The target is a histidine triad protein from Spiroplasma.

Target sequence: MENCIFCKIINKEIPSKVIYENEFTIAFLDVFPNSDGHCLVIPKKHFENFELTDDQYAFEVLKTKKEVIKILRNKLPVEPTGFNYISNQGEQAFQTVFHYHEHIIPKYVKEEGYTFVIKKDEAKMTDLEKLHQLFK

Starting antibody Fv, with each chain numbered sequentially: VH: QVQLVQSGAEVKKPGASVKVSCKASGYTFHEYNLNWMRQAPGQGLEWMGWINPMYDYATYADKFQGRVTFTLDTSISTAYMELSRLRSDDTAVYYCARANESYDYLGYWGQGTLVTVSS VL: DVVMTQSPLSLPVTLGQPASISCRSSQSLQDYYGNTRLHWYLQKPGQSPQLLIYLVSNRFSGVPDRFSGSGSGTDFTLKISRVEAEDVGVYYCMQTLKEPYTFGQGTKLEIK

Predicted starting complex, target first:
Amino acid sequence: MENCIFCKIINKEIPSKVIYENEFTIAFLDVFPNSDGHCLVIPKKHFENFELTDDQYAFEVLKTKKEVIKILRNKLPVEPTGFNYISNQGEQAFQTVFHYHEHIIPKYVKEEGYTFVIKKDEAKMTDLEKLHQLFK
Amino acid sequence: QVQLVQSGAEVKKPGASVKVSCKASGYTFHEYNLNWMRQAPGQGLEWMGWINPMYDYATYADKFQGRVTFTLDTSISTAYMELSRLRSDDTAVYYCARANESYDYLGYWGQGTLVTVSS
Amino acid sequence: DVVMTQSPLSLPVTLGQPASISCRSSQSLQDYYGNTRLHWYLQKPGQSPQLLIYLVSNRFSGVPDRFSGSGSGTDFTLKISRVEAEDVGVYYCMQTLKEPYTFGQGTKLEIK
């Protein structure tokens, strides 16, 4: 995709800090990391989001995520105590680059790095049993 | 409240350069492309190119390649457009605008900067 | 370059009546995901352009529902169901499928 920044990274038009690459996927360090080792795993073909990604490429991304966490545990000077795996889909869910990507975000201590705030409006939430009935 | 505030009007002689600033606020600066357009008096809109602030990567319409440069100062959330070797037909209002996503539609525009090139 | 051709170039309209603006592209604006990369802007007198419609038919935030967009392939239409005084200005279509991105020539809407 000509106007996609991640496609330009795949095509080597923009330099990146690559940590793993195979035929179908590439993984590189995030340039605005939340923690040491924060990286992105992307398919080498343009798909706008997870839902639109061909199954073959989605499976290869998942496989690459497992390889990348082994690399991170082996190479980082401090071993992560956990990870957050995040993929945003749609503007309202904070997607700003419309090329499917999976964040791998190492955690070392709970209070630092990636954190989240939940803004729940319980009055707007539907009864769980009523929701479940929609799936029967 | 996304805002793009541009620098003031400029008067230049042929052969000079001009540098227009576009200060962004109300969003995370590195997450969205900024596009530059111009509009000659009484004429339509003309796209000049865009810059990606995350990777400091710019692309230019062929017409402007070699004369225009897009730059950034991320510490103050500001983009710049510099046009060199000015001619009288470069007289125009210059706009910056933020693209929202990979479709590049332009939801938020600066107020425009008049650049007048006259002998 | 993708050429965008608008008609009419001048559109006098009686207040409260409908208006229709045509935009034609020199090639299909559909990408391989099926999105059609055609957008509409209004430039009111003395102002910057403002986005009205993106991807053919989606109204941008704050745009009144009297504005609607339609079309496919190479032929697109912006409609105003009832023209109001604040709708005066120049309307532009824009394609973002191929660089350089290009605009139509503009359609000047005026109240008779």
């Amino acid at each position: 995709m000509e106007n996609c920044i991640f496609c330009k990274i795949i095509n080597k038009e923009i330099p990146s800090k690559v940590i793993y690459e195979n035929e179908f996927t590439i993984a590189f360090l995030d340039v605005f990391p939340n923690s040491d080792g924060h990286c992105l795993v992307i398919p080498k073909k343009h798909f706008e989001n997870f839902e639109l990604t061909d199954d073959q490429y989605a499976f290869e991304v998942l496989k690459t995520k497992k390889e990348v966490i082994k690399i991170l545990r082996n190479k980082l000077p401090v071993e992560p105590t956990g990870f957050n795996y995040i993929s945003n889909q749609g503007e309202q869910a904070f997607q700003t680059v419309f090329h499917y990507h999976e964040h791998i975000i190492p955690k070392y201590v709970k209070e630092e790095g990636y954190t989240f705030v939940i803004k729940k409006d319980e009055a707007k939430m539907t009864d769980l049993e009523k929701l479940h009935q929609l799936f029967k | 409240q996304v805002q793009l505030v541009q620098s003031g009007a400029e008067v230049k002689k042929p052969g000079a350069s001009v540098k227009v600033s576009c200060k962004a606020s109300g969003y995370t600066f590195h997450e969205y492309n900024l596009n530059w357009m111009r509009q000659a008096p009484g004429q339509g809109l003309e796209w000049m190119g865009w810059i990606n602030p995350m990777y400091d990567y710019a692309t230019y319409a062929d017409k402007f390649q070699g004369r225009v440069t897009f730059t950034l100062d991320t510490s103050i959330s500001t983009a710049y457009m510099e046009l060199s070797r000015l001619r009288s037909d470069d007289t125009a209002v210059y706009y910056c605008a933020r693209a929202n996503e990979s479709y590049d539609y332009l939801g938020y525009w600066g107020q425009g900067t008049l650049v007048t090139v006259s002998s | 370059d993708v050429v965008m051709t608008q008609s009419p170039l001048s559109l006098p309209v009686t207040l409260g009546q409908p208006a229709s603006i045509s935009c034609r592209s020199s090639q299909s604006l559909q990408d391989y995901y099926g999105n059609t990369r055609l957008h509409w802007y209004l430039q009111k007198p003395g102002q910057s352009p403002q986005l009205l419609i993106y991807l053919v038919s989606n109204r941008f935030s704050g745009v009144p529902d009297r504005f609607s967009g339609s079309g496919s392939g190479t032929d697109f239409t912006l409609k105003i169901s009832r023209v109001e005084a604040e709708d005066v200005g120049v309307y532009y279509c824009m394609q973002t499928l191929k660089e350089p991105y290009t605009f139509g020539q503009g359609t000047k809407l005026e109240i008779k």

All structures and binding outcomes here come from computed predictions, and none has been measured.

The first design carries heavy-chain Ser102Arg, in CDR-H3, where the serine rests against the target's Phe98. Binding to the target is predicted to be greatly improved. The arginine keeps the Phe98 contact and adds a salt bridge to the target's Glu48. That pairing probably explains the gain, since arginine has both the reach and the positive charge that serine lacks. This design becomes the current lead.

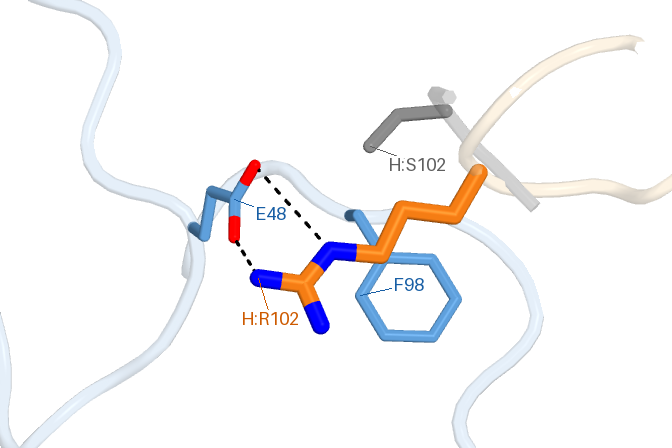
Heavy-chain Ser102Arg beside target Glu48 and Phe98, with the old side chain in gray, the new one in orange and target residues in blue. Here and below, any dashes link polar atoms that lie close in one sampled model; the discussion ignores those that don't recur across predictions.

Next is heavy-chain Tyr57Arg, in CDR-H2. The tyrosine lies against Ile5 and Lys8 of a target helix and Ile14 of a target loop. Predicted affinity after the change stands far below that of the current lead. The model cannot place this design reliably, so there are no new contacts to read. Plausibly, arginine is a poor substitute for a flat ring over two isoleucines, and its charge may be unwelcome beside the lysine. Tyrosine stays.

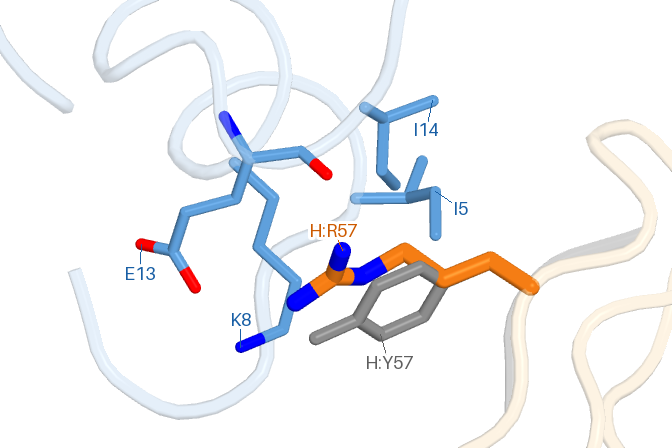
Heavy-chain Tyr57Arg, laid onto the earlier design's pose, with target Ile5, Lys8, Glu13 and Ile14.

In the same loop, heavy-chain Tyr55Leu replaces a ring that touches a hydrophobic patch formed by the target's Ile5, Phe6, Ile9, Ile14 and Val31. If leucine goes in, the computed verdict for binding is severe impairment. No dependable binding arrangement emerges. Leucine suits a greasy surface chemically, so the loss suggests that this patch also needs the size or shape of the aromatic side chain. The change is dropped.

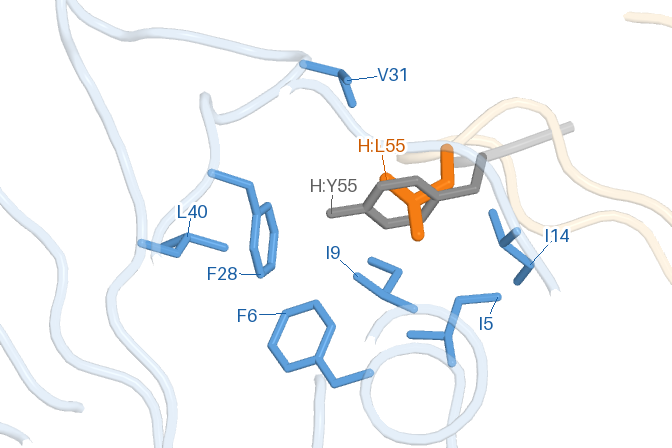
Heavy-chain Tyr55Leu among target Ile5, Phe6, Ile9, Ile14, Phe28, Val31 and Leu40.

Over in CDR-H1, the change is heavy-chain Glu31Gln, at a residue that leans on the target's Thr96. The predicted outcome for binding is essentially no change. Glutamine meets the threonine too, and since the two side chains are nearly the same shape, the negative charge seems to matter little here. The current lead keeps its glutamate.

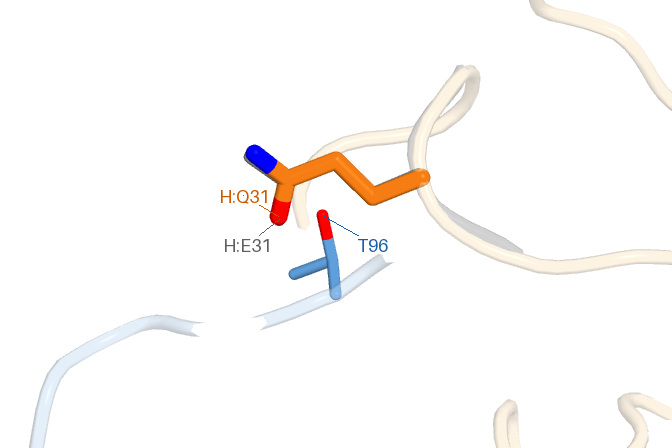
Heavy-chain Glu31Gln next to target Thr96.

Light-chain Leu97Val shortens a CDR-L3 residue that only grazes the target's Glu2 and Asn3. Modelled binding is preserved. The valine makes no consistent contact with the target, which suggests that the leucine contributes little from its place at the edge of the interface. With nothing gained, the change is not carried forward.

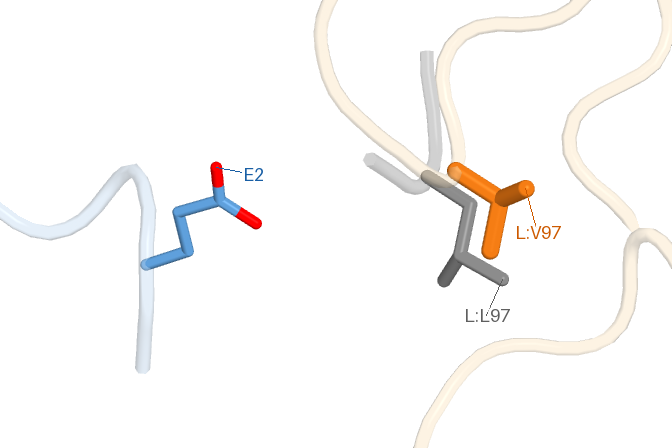
Light-chain Leu97Val near target Glu2.

Heavy-chain Tyr55Val puts a small, branched side chain in place of the ring that covers the target's Ile5, Phe6, Ile9, Ile14 and Val31. Affinity is expected to fall far below that of the current lead. The prediction does not settle on a trustworthy complex. Valine is even shorter than leucine and probably cannot span the patch, however hydrophobic it is, so the tyrosine remains.

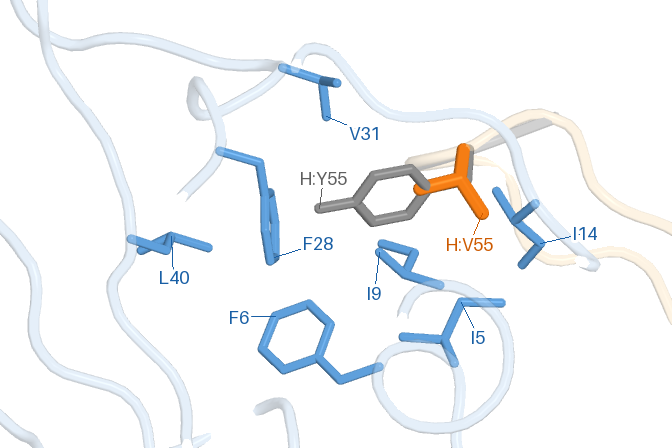
Heavy-chain Tyr55Val, placed on the earlier design's pose, with target residues including Ile5, Phe6, Ile9, Ile14 and Val31.

Back in CDR-H3, the next design has heavy-chain Glu101Pro. The glutamate touches the target's Thr96 and Phe98 and sits close to its Glu91. With proline introduced, the predicted verdict is improved binding. Proline holds on to Phe98, no longer touches Thr96, and brings no negative charge near Glu91. Relief of that repulsion is the likely reason, though proline may also help by stiffening the loop. This design is now the current lead, carrying heavy-chain Glu101Pro/Ser102Arg.

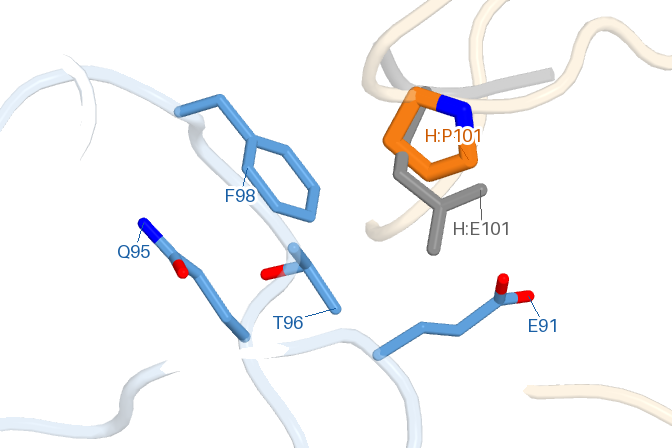
Heavy-chain Glu101Pro with target Glu91, Gln95, Thr96 and Phe98.

Heavy-chain Tyr57Ile swaps the ring that lies across the target's Ile5, Lys8 and Ile14 for a branched aliphatic group. The outcome is a steep decline in computed binding. Isoleucine reaches only Ile14 and leaves the helix residues untouched. Taken with the arginine result, this suggests that the position needs a broad side chain able to bridge the target's helix and the loop that follows it. The current lead is unchanged.

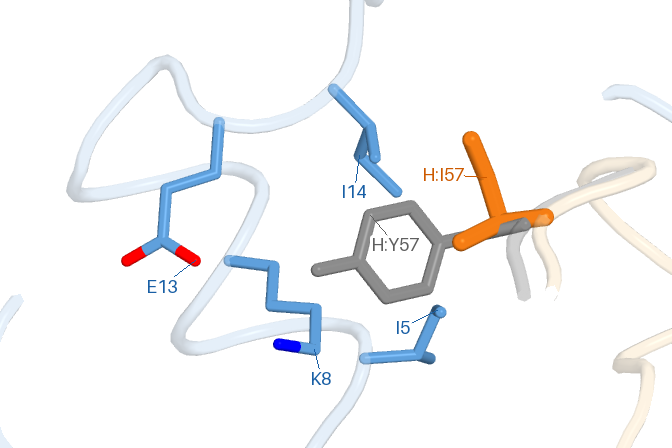
Heavy-chain Tyr57Ile with target Ile5, Lys8, Glu13 and Ile14.

Also in CDR-H2, heavy-chain Asn52Tyr alters a small polar residue that sits against the target's Ile5. Binding is predicted to be badly impaired. The new tyrosine still touches Ile5, but heavy-chain Tyr57 loses its own contact with that residue. Farther off, light-chain Tyr33 loses a hydrogen bond to the backbone of target Glu48, and light-chain Glu99 comes away from target Glu2. Such scattered losses suggest that the bulky ring shifts how the whole antibody sits. Asparagine is retained.

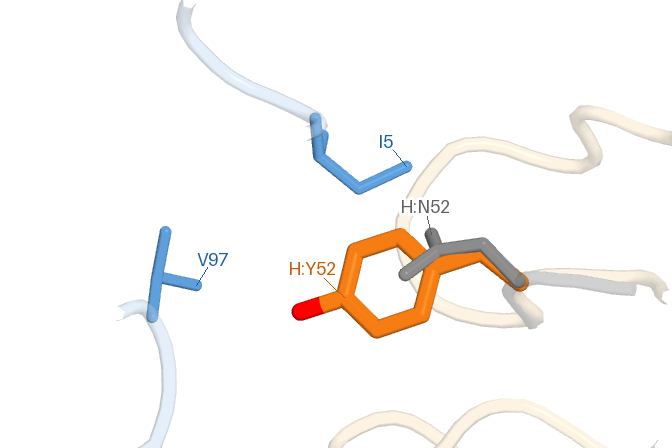
Heavy-chain Asn52Tyr with target Ile5 and Val97.

Heavy-chain Asn52Val replaces the same asparagine, beside target Ile5, with a nonpolar residue of similar size. Modelled affinity stands far below that of the current lead. Valine keeps the Ile5 contact, yet heavy-chain Tyr57 again parts from Ile5, heavy-chain Met54 from target Val31, and light-chain Tyr33 from target Leu52. Bulk alone therefore cannot account for both results at this position. A reading that fits both is that the asparagine's compact polar amide helps hold CDR-H2 in the shape its neighbors need. This change is also left behind.

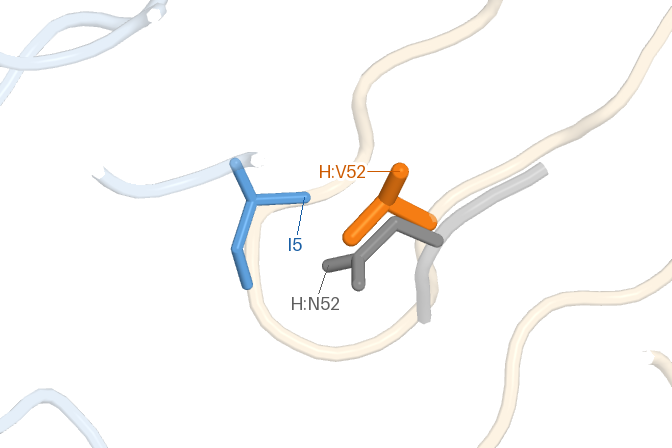
Heavy-chain Asn52Val beside target Ile5.

With heavy-chain Pro101Tyr, an aromatic ring takes the place of the CDR-H3 proline that rests on the target's Phe98. If it is introduced, the expected verdict is weaker binding. Tyrosine touches target Glu91 and Thr96 as well as Phe98, while heavy-chain Glu31 loses its contact with Thr96. The ring may be crowding out that neighbor, or the loop may miss the rigidity of proline. Its wider reach does not make up for the cost, and proline stays.

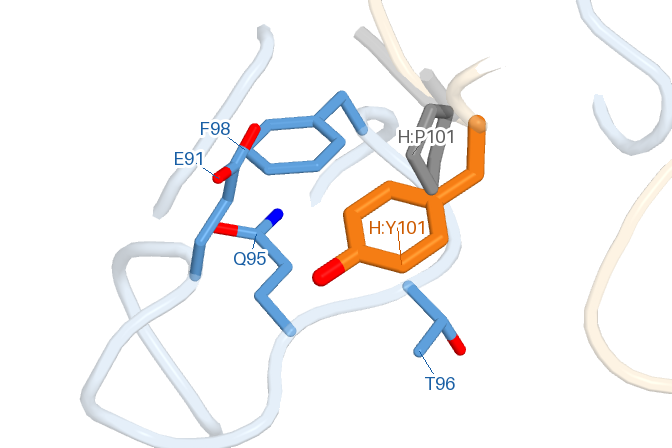
Heavy-chain Pro101Tyr with target Glu91, Gln95, Thr96 and Phe98.

In CDR-L3, the change is light-chain Glu99Asn, at a glutamate that lies against Glu2 near the target's N-terminus. The predicted outcome for binding is an improvement. Asparagine still touches Glu2, now without the like charge, and forms a hydrogen bond to target Asn3. Heavy-chain Asp104 gives up its own hydrogen bond to Asn3, and heavy-chain Trp50 loses contact with target Lys8. Since one hydrogen bond is traded for another, removing the repulsion may be the larger part of the benefit. The change joins heavy-chain Glu101Pro/Ser102Arg in the current lead.

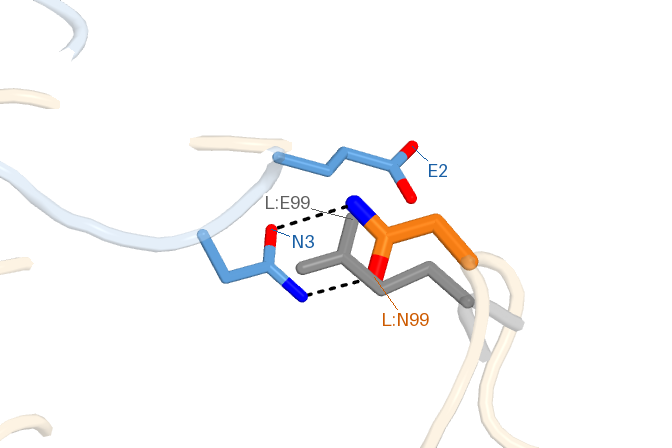
Light-chain Glu99Asn with target Glu2 and Asn3.

On this new background comes heavy-chain Pro101Tyr, replacing the proline that still sits against target Phe98. Computed binding is impaired. As before, the tyrosine spreads over target Glu91, Thr96 and Phe98, and heavy-chain Glu31 no longer meets Thr96. The preference for proline thus appears to be local, holding with either residue at light-chain position 99. The current lead stands.

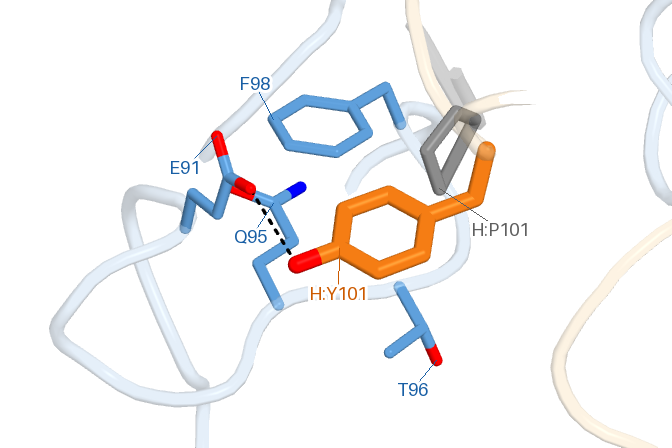
Heavy-chain Pro101Tyr in the design carrying light-chain Asn99, with target Glu91, Gln95, Thr96 and Phe98.

Heavy-chain His30Tyr exchanges one ring for another in CDR-H1, where the histidine lies against the target's Phe32. Predicted affinity comes out below that of the current lead. Tyrosine keeps the Phe32 contact, while heavy-chain Trp50 loses touch with target Ile5. The larger ring might nudge the heavy chain out of position, but the contacts offer no clear explanation. Histidine is kept.

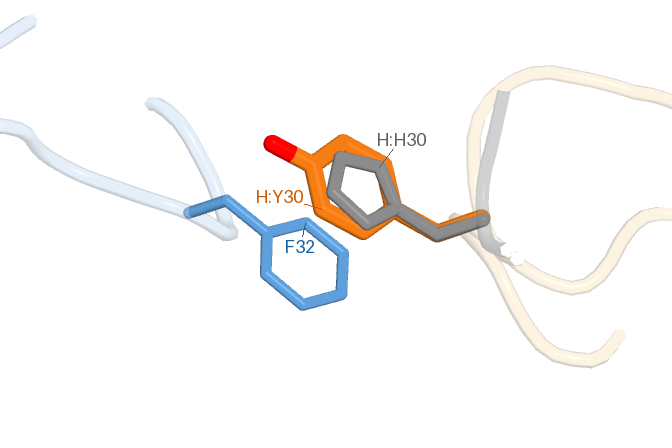
Heavy-chain His30Tyr beside target Phe32.

Heavy-chain Tyr55Gly removes the side chain that meets the target's Ile5, Phe6, Ile9, Ile14 and Val31. With glycine there, the modelled verdict is a large loss of binding, and the antibody's placement on the target becomes uncertain. Glycine offers nothing to cover the patch and may loosen the loop as well. As with leucine and valine, the missing ring is the simplest explanation, and the change is discarded.

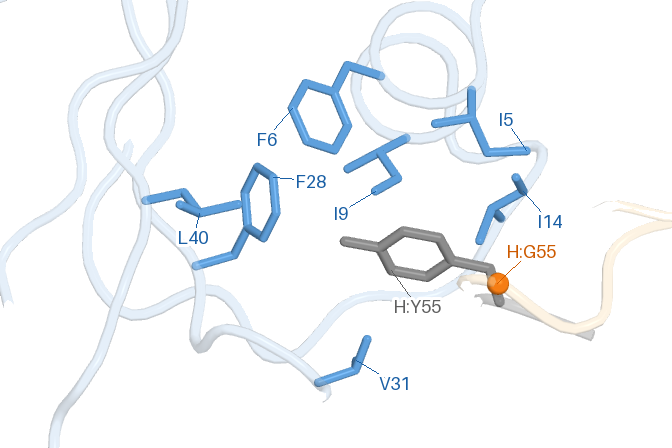
Heavy-chain Tyr55Gly, overlaid on the earlier design's pose, with target residues including Ile5, Phe6, Ile9, Ile14 and Val31.

In CDR-L1, the change is light-chain Tyr32Leu, at a tyrosine that just brushes the target's Met1. The outcome for predicted binding is about the same as for the current lead. Leucine finds no lasting contact, and neighboring light-chain Tyr33 loses its hydrogen bond to the backbone of target Glu48 at no evident cost. This ring seems peripheral, unlike the tyrosines at heavy-chain positions 55 and 57. The change is not adopted.

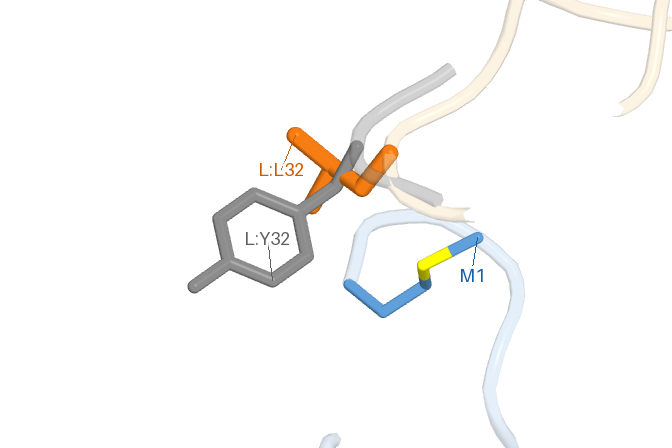
Light-chain Tyr32Leu near target Met1.

The best design overall combines heavy-chain Glu101Pro/Ser102Arg with light-chain Glu99Asn. It is predicted to bind far better than the starting antibody, and its interface is modelled with confidence.

Final sequence: VH: QVQLVQSGAEVKKPGASVKVSCKASGYTFHEYNLNWMRQAPGQGLEWMGWINPMYDYATYADKFQGRVTFTLDTSISTAYMELSRLRSDDTAVYYCARANPRYDYLGYWGQGTLVTVSS VL: DVVMTQSPLSLPVTLGQPASISCRSSQSLQDYYGNTRLHWYLQKPGQSPQLLIYLVSNRFSGVPDRFSGSGSGTDFTLKISRVEAEDVGVYYCMQTLKNPYTFGQGTKLEIK

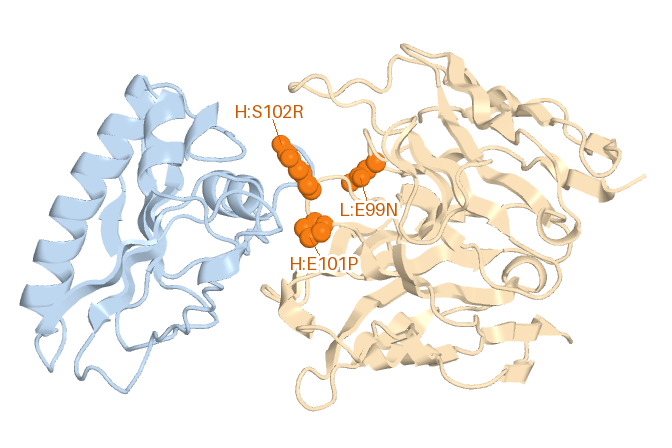
The whole final complex, with the target in pale blue, the antibody in pale orange and the side chains that differ from the start as orange spheres.

For this target, the predictions favor aromatic coverage of the hydrophobic surface around its N-terminal helix. Heavy-chain Tyr55 covers target Ile5, Phe6, Ile9, Ile14 and Val31, while heavy-chain Tyr57 spans target Ile5, Lys8 and Ile14. Alongside them, heavy-chain position 52 does best with its small polar asparagine, and heavy-chain position 30 prefers histidine to tyrosine against target Phe32. In the final model, light-chain Tyr33 also hydrogen bonds to the backbone of target His46 and Glu48, and light-chain Tyr101 to target Asn3, although no design tests either tyrosine directly.

The predictions also favor matching the glutamates in the target's loops. That means a long positive arginine at heavy-chain 102 to pair with Glu48, a compact uncharged proline at heavy-chain 101 against Phe98, and a neutral asparagine at light-chain 99 that sits beside Glu2 and hydrogen bonds to Asn3. The changes tried at heavy-chain 31 and light-chain 32 and 97 make little computed difference. What the predictions advise against is placing acidic side chains next to the target's Glu2 or Glu91, trading the two contacting CDR-H2 tyrosines for smaller or charged residues, and adding a large ring just because it touches more of the target.